Client: The target is the ChrR-like cupin domain-containing protein from Rathayibacter.

Target sequence: MLNQSEHSVPVLFRTLANGGFGESALTFEPLTSDGRSGVEIHRLYTAAETGGSAAAVVRYLPGATAKTHRHTGHELIYVVSGELETEAGRHPAGSLLSLSPDSVHTPRSPLGCLALVVWEKAVQPL

Starting minibinder: SKKLKKIYREALEEAYGADSPQYKSHENMAKSWSDEDYRIGIEILIEMLEKDGNKEKAEEFRKELQ

Structure prediction before any mutation:
Amino acid sequence: MLNQSEHSVPVLFRTLANGGFGESALTFEPLTSDGRSGVEIHRLYTAAETGGSAAAVVRYLPGATAKTHRHTGHELIYVVSGELETEAGRHPAGSLLSLSPDSVHTPRSPLGCLALVVWEKAVQPL
Amino acid sequence: SKKLKKIYREALEEAYGADSPQYKSHENMAKSWSDEDYRIGIEILIEMLEKDGNKEKAEEFRKELQ
């Protein structure tokens, strides 16, 4: 006998044809401990588990801001729904951003977004 | 609230167009928002419309929001 999580391909969420969320196993928690406001996270795997890399689904509520951080490794951001703003402009759902090592960014999402974020190396203190 | 959701949808349609992927993406994401989230989102959409030169629509929505 199998339980669903041990012997199946876990499906964490499905996007709707028009950019929203369908069925979801995600559980978001606030990121208040690092000074962020209106930003929530569902961690997929962490630097403690991997020795360096991390991945998460991050949710920005309207008006949310994230503090500036420097990354020592590569970072990928896929915008699942809504819109993410960077210095390069506005990035709607379906956008994939690839951030180089040692880049410094202050992502914003005034109208809100959901993004998959993969860090080659988890954020280092400045 | 039903009123805030209506204003949000109308402002979003004005900014993106009702058939656009952007409108549909934002509307679906907002279904679970609180009234505070809706007010913040509406205020930001109003600012976008004003910056894009659509001052008349921005003022209409501003009046409806009060």

Consultant: All structures and binding effects here come from computation rather than measurement.

Client: What do the binder changes Q22R, K24S, H26F and N28F do?

Consultant: Their predicted effect is negative. In binder helix 2, F26 adds target E83 to its contacts with G82 and L111, F28 reaches target F21 and L114, and R22 rests on target P92. S24 loses lysine's contact with target N18. The added contacts don't explain the decline.

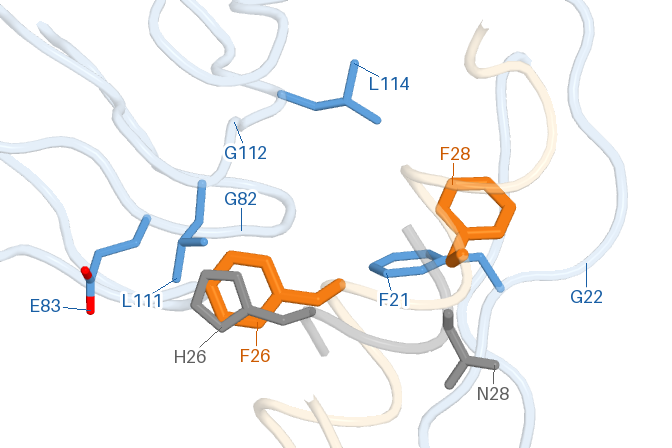
Binder changes N28F and H26F near target F21, G82, E83, L111 and L114, with old side chains gray, new ones orange and target residues blue. The close-ups each come from a single predicted structure, whose polar contacts are dashed; the text follows the consensus of the predictions, so the two can differ.

Client: What about H26L, N28D, D37Y and E47D?

Consultant: This mutant is expected to be a weaker binder than the start. L26 keeps histidine's partners, D28 meets target G20, Y37 adds target L61, and position 47 stays off the interface. Binder M29 loses target S81, which may matter, but no single change can be blamed.

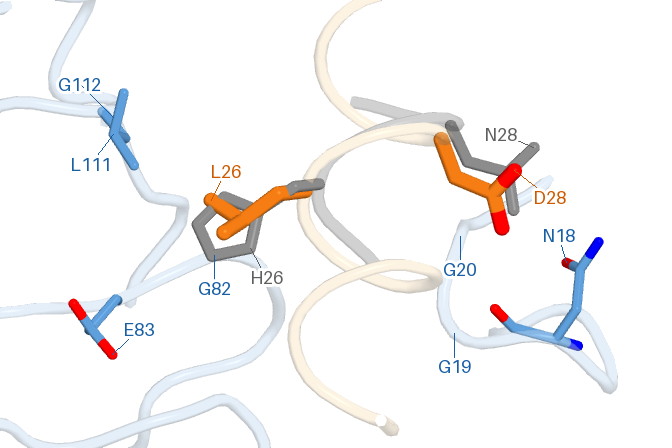
H26L and N28D near target G20, G82 and L111.

Client: And K24S with D37I?

Consultant: The pair is expected to hurt. S24 still touches target N18, and I37, in helix 3, still touches target P62. With the partners unchanged, the cost may lie in removing charges or putting a greasy side chain at 37.

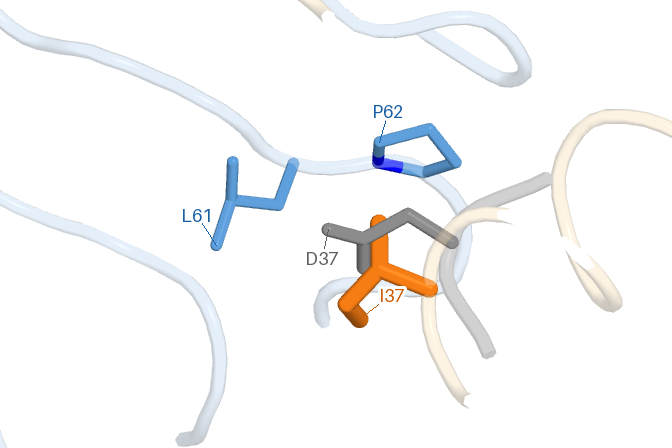
D37I beside target L61 and P62.

Client: How does L45F fare?

Consultant: The predicted effect is strongly negative. L45 in helix 3 sits against target L111, and with phenylalanine the binder cannot be placed reliably. Both side chains are hydrophobic, so the ring's size or shape is the likely problem.

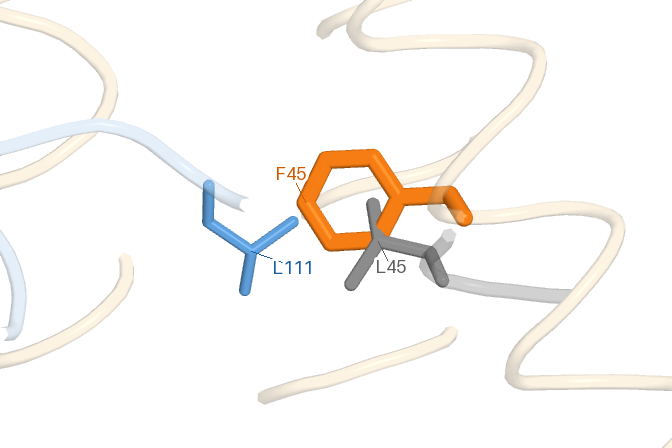
L45F beside target L111.

Client: What happens with K24R, H26R, M29R and I44M?

Consultant: A much weaker binder is expected, with no dependable bound arrangement. Originally, H26 and M29 lie over target G82 and its surroundings, while I44 touches target P110 and L111. Long, charged arginines may suit that largely uncharged patch poorly.

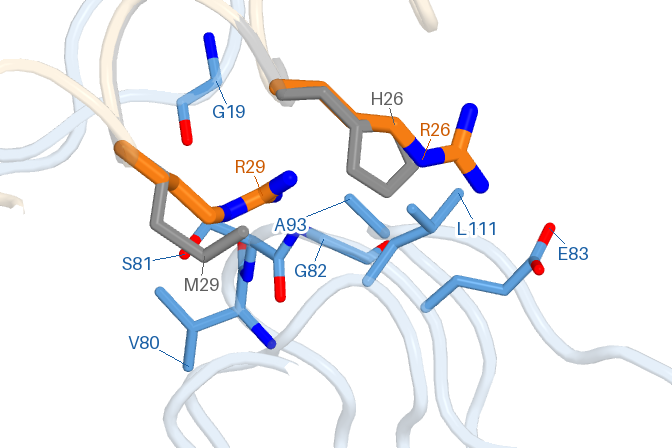
M29R and H26R laid onto the earlier design's pose, near target S81, G82 and L111.

Client: What does Y16G do?

Consultant: It is expected to hurt badly. Y16 reaches from helix 1 to target L111, and without it the binder's placement becomes uncertain. Glycine removes the aromatic ring and may also loosen the helix.

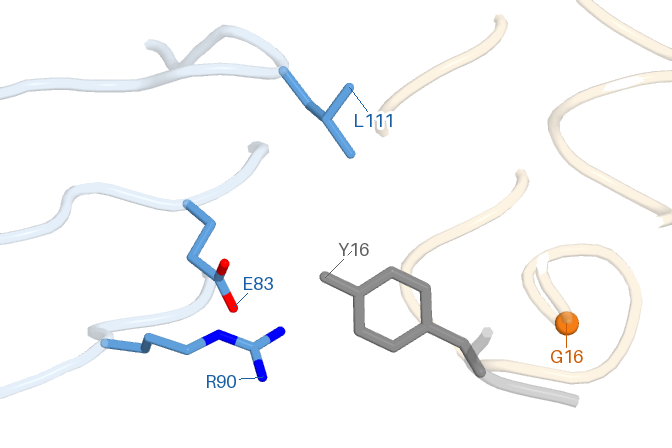
Y16G near target E83, R90 and L111.

Client: And M48F?

Consultant: The predicted effect is neutral, so M48 stays. Either side chain contacts target L111 from helix 3, suggesting more room for a ring here than at 45, but nothing to gain from it.

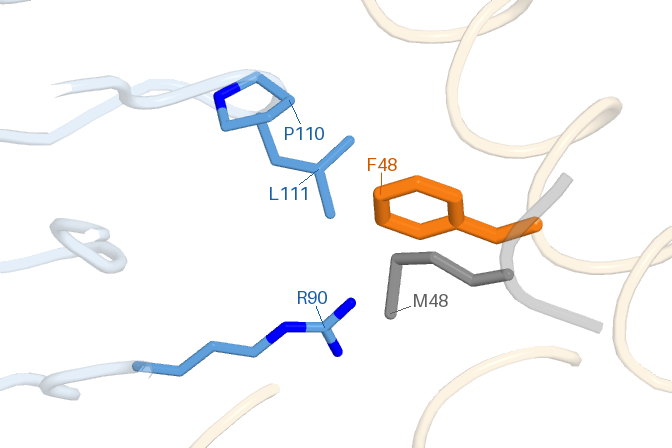
M48F near target P110 and L111.

Client: How about S25H, M29R, G41R and L45W?

Consultant: This mutant is expected to bind far more weakly, and its position on the target is unresolved. In the start, S25 hydrogen-bonds to the backbone of target G82, G41 grazes target P62 and L111, and M29 and L45 supply hydrophobic contacts. Every replacement is larger, so crowding is plausible.

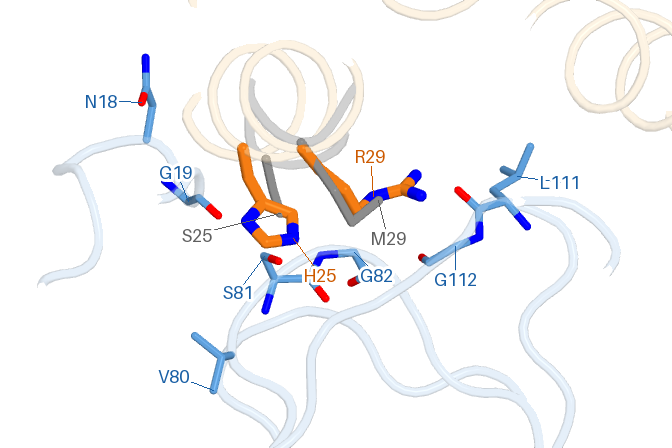
M29R and S25H laid onto the earlier design's pose, near target S81, G82 and G112.

Client: What about D37L alone?

Consultant: It is expected to hurt. Leucine keeps target P62 and adds target L61, so lost contact is not the cause. Position 37 may prefer a polar side chain despite its nonpolar neighbors.

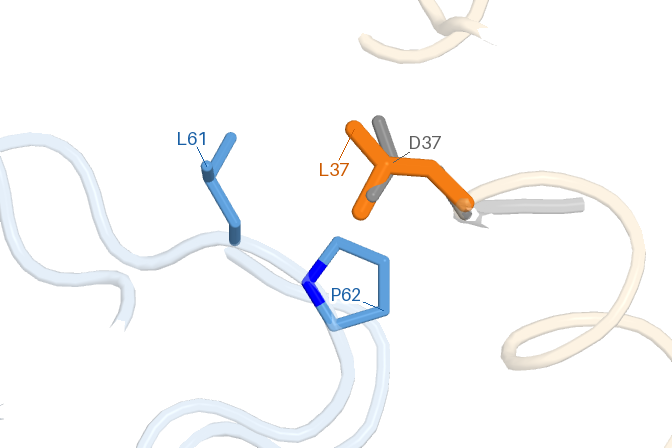
D37L beside target L61 and P62.

Client: And G41A?

Consultant: The predicted effect is positive, making this the best design so far. Where glycine only skims target P62 and L111, alanine settles against P62. Its methyl group probably fills a small gap and may steady helix 3. A41 carries forward.

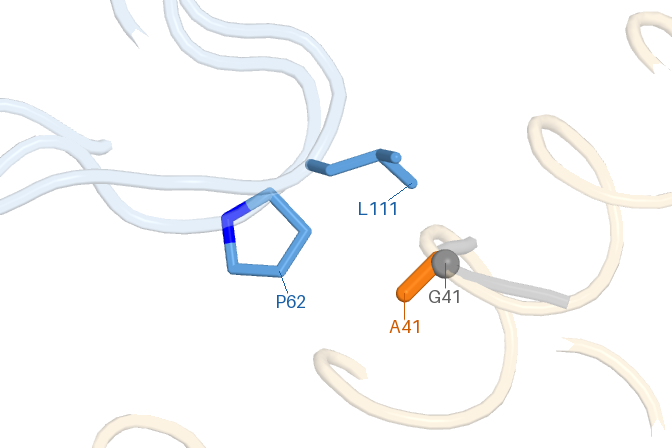
G41A beside target P62 and L111.

Client: On that background, what do Q22L, K24E, M29R and S32K do?

Consultant: They are expected to hurt greatly, leaving no trustworthy complex. K24 contacts target N18 beforehand, and M29 covers target S81, G82, G112 and C113. M29R recurs in heavy predicted losses, which suggests charge is unwelcome there, although it never appears alone.

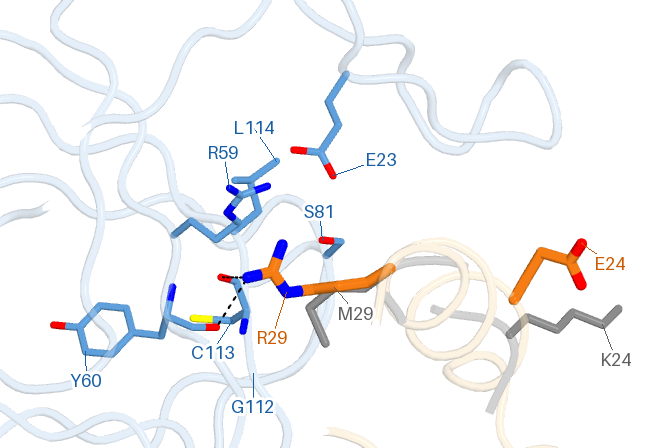
M29R and K24E with target R59, S81, G112 and C113.

Client: What about S25K, N28S, A41I and M48I?

Consultant: The predicted effect is sharply negative, and no convincing placement emerges. S25K removes the hydroxyl suited to bonding with target G82's backbone, and branched isoleucine may overfill alanine's space by target P62. Neither explanation is isolated here.

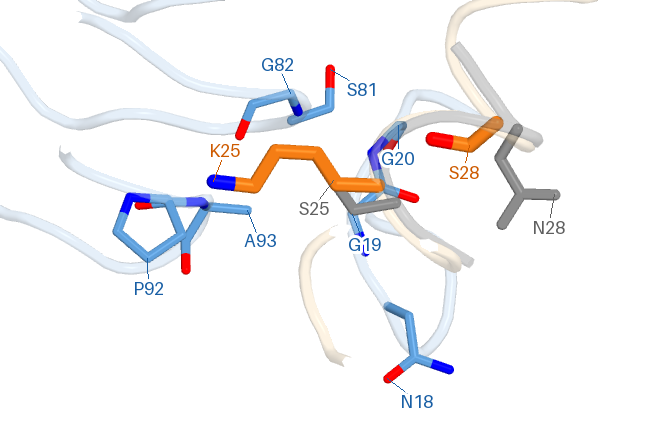
S25K and N28S laid onto the earlier design's pose, near target G19, S81 and G82.

Client: How do K6R, P21D, D37Q and A41G fare?

Consultant: A weaker binder is expected. R6 and D21 make no lasting target contact, and Q37 retains target P62. G41 gives up alanine's close fit there, while binder K24 and M48 lose target N18 and L111 respectively. That thinner interface may account for it.

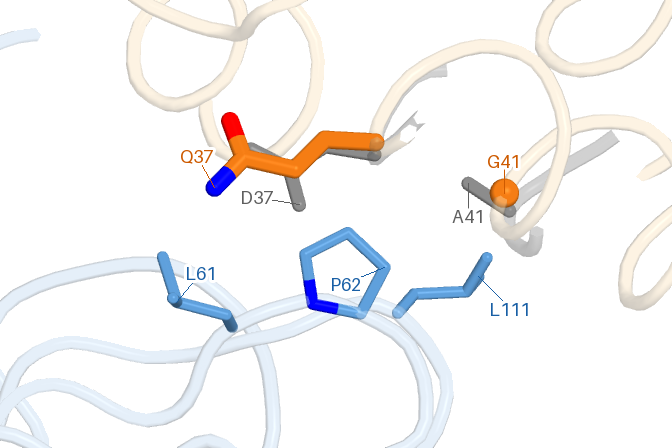
D37Q and A41G near target L61, P62 and L111.

Client: And P21D, M29V, D37Q and A41G?

Consultant: Predicted binding is about unchanged, so the best design so far stays. V29 keeps target S81 and G112 but loses G82 and C113, and Q37 adds target L61. G41 again loosens contact with target P62, and M48 leaves target L111. The contacts don't explain why this mutant holds level, but a smaller hydrophobic residue at 29 seems tolerable.

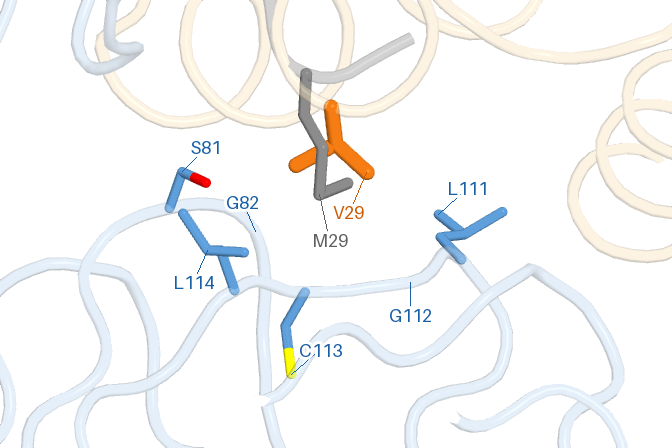
M29V near target S81, G82, G112 and C113.

Client: What do P21D, N28R, D37N and I40T do?

Consultant: Together they are expected to help, and all carry forward. N28 only brushes target L16 and G19, whereas R28 lies against G20 and F21 in a target loop. N37 touches target L61 and P62, and T40 keeps P62. D21 is off the interface, and binder K24 loses target N18. Arginine's reach may contribute, but the credit belongs to the set.

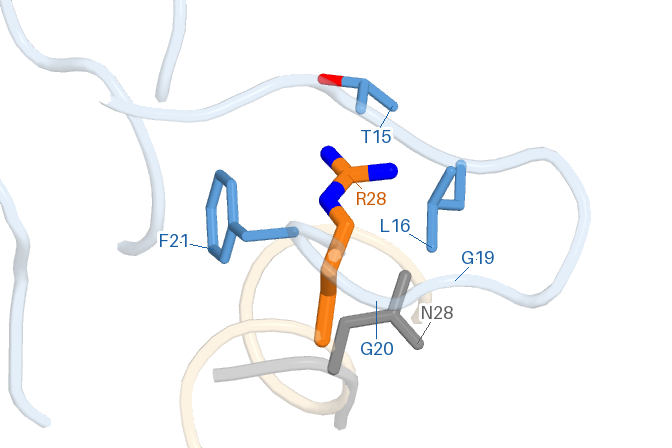
N28R near target T15, G20 and F21.

Client: What about K31A?

Consultant: It is expected to make little difference and is not kept. Neither residue at this helix 2 position engages the target steadily. Binder S25 gains a backbone hydrogen bond to target S81, without evident benefit.

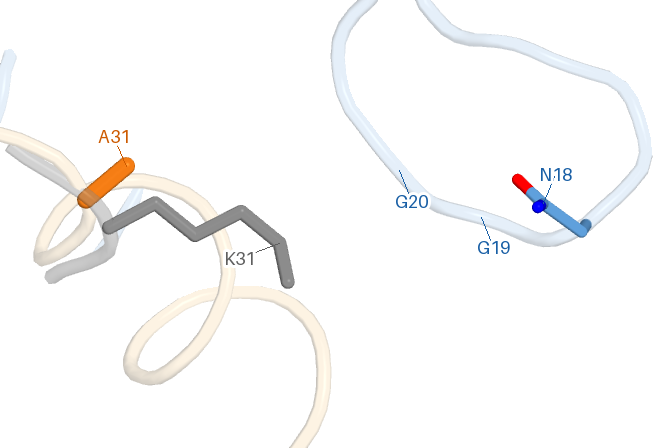
K31A with target N18, G19 and G20.

Client: And S32Q with N37F?

Consultant: This mutant is expected to be a much weaker binder. Q32 loses serine's hydrogen bond to target R59. F37 still touches target L61 and P62, but the binder shifts and its R28 leaves target G20. The lost bond, the bulky ring or both could be responsible.

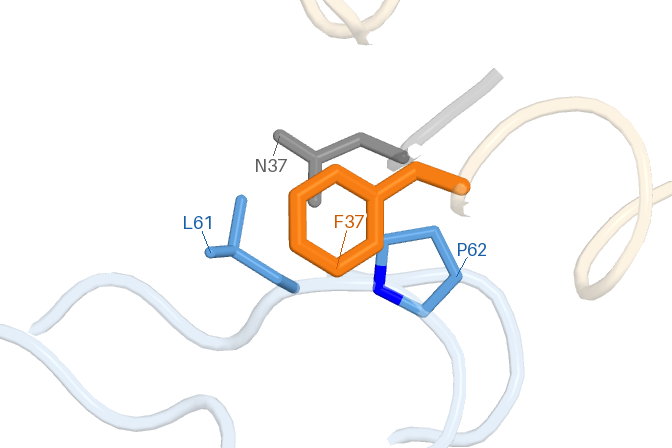
N37F beside target L61 and P62.

Client: How do A15K and M29L fare?

Consultant: Their predicted effect is positive, and both are kept. Position 15 in helix 1 has no stable target contact either way. L29 holds target S81, G112 and C113 while releasing G82. Nearby, binder H26 gains target E83, and binder S25 and R28 gain hydrogen bonds to target S81. Leucine may seat helix 2 better, though A15K could also contribute.

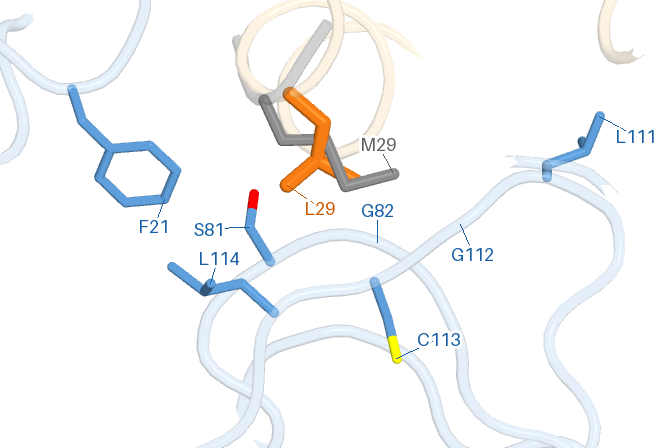
M29L near target S81, G112 and C113.

Client: Which design is best overall?

Consultant: The one carrying A15K, P21D, N28R, M29L, D37N, I40T and G41A. It is expected to be a far stronger binder than the start, and its interface is predicted with confidence.

Final sequence: SKKLKKIYREALEEKYGADSDQYKSHERLAKSWSDENYRTAIEILIEMLEKDGNKEKAEEFRKELQ

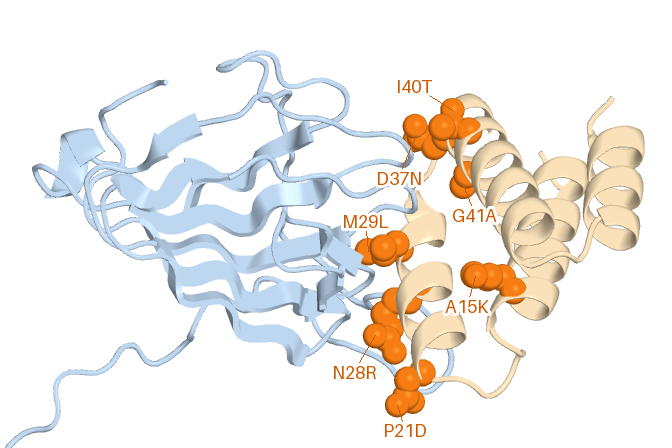
The final complex, with the target pale blue, the binder pale orange and side chains that differ from the start as orange spheres.

Client: What does this target want from a binder?

Consultant: The predictions favor a hydrophobic cluster around target L111, built from binder Y16, I44, L45 and M48, with H26 alongside. Around target P62, they favor binder W33, a small alanine at 41 and a polar residue such as asparagine at 37, with threonine acceptable at 40.

In helix 2, they favor a medium-sized hydrophobic residue such as leucine at 29, against target S81, G112 and C113. Hydrogen bonds flank it: binder S25 to target S81 and G82, binder R28 to target S81, and binder S32 to target R59.

They disfavor glycine at binder position 16, aromatic rings at 45 and large hydrophobic residues at 37. Arginine at 29, bulky residues at 25 or 41 and glutamine at 32 also look risky, though that evidence comes only from combined changes.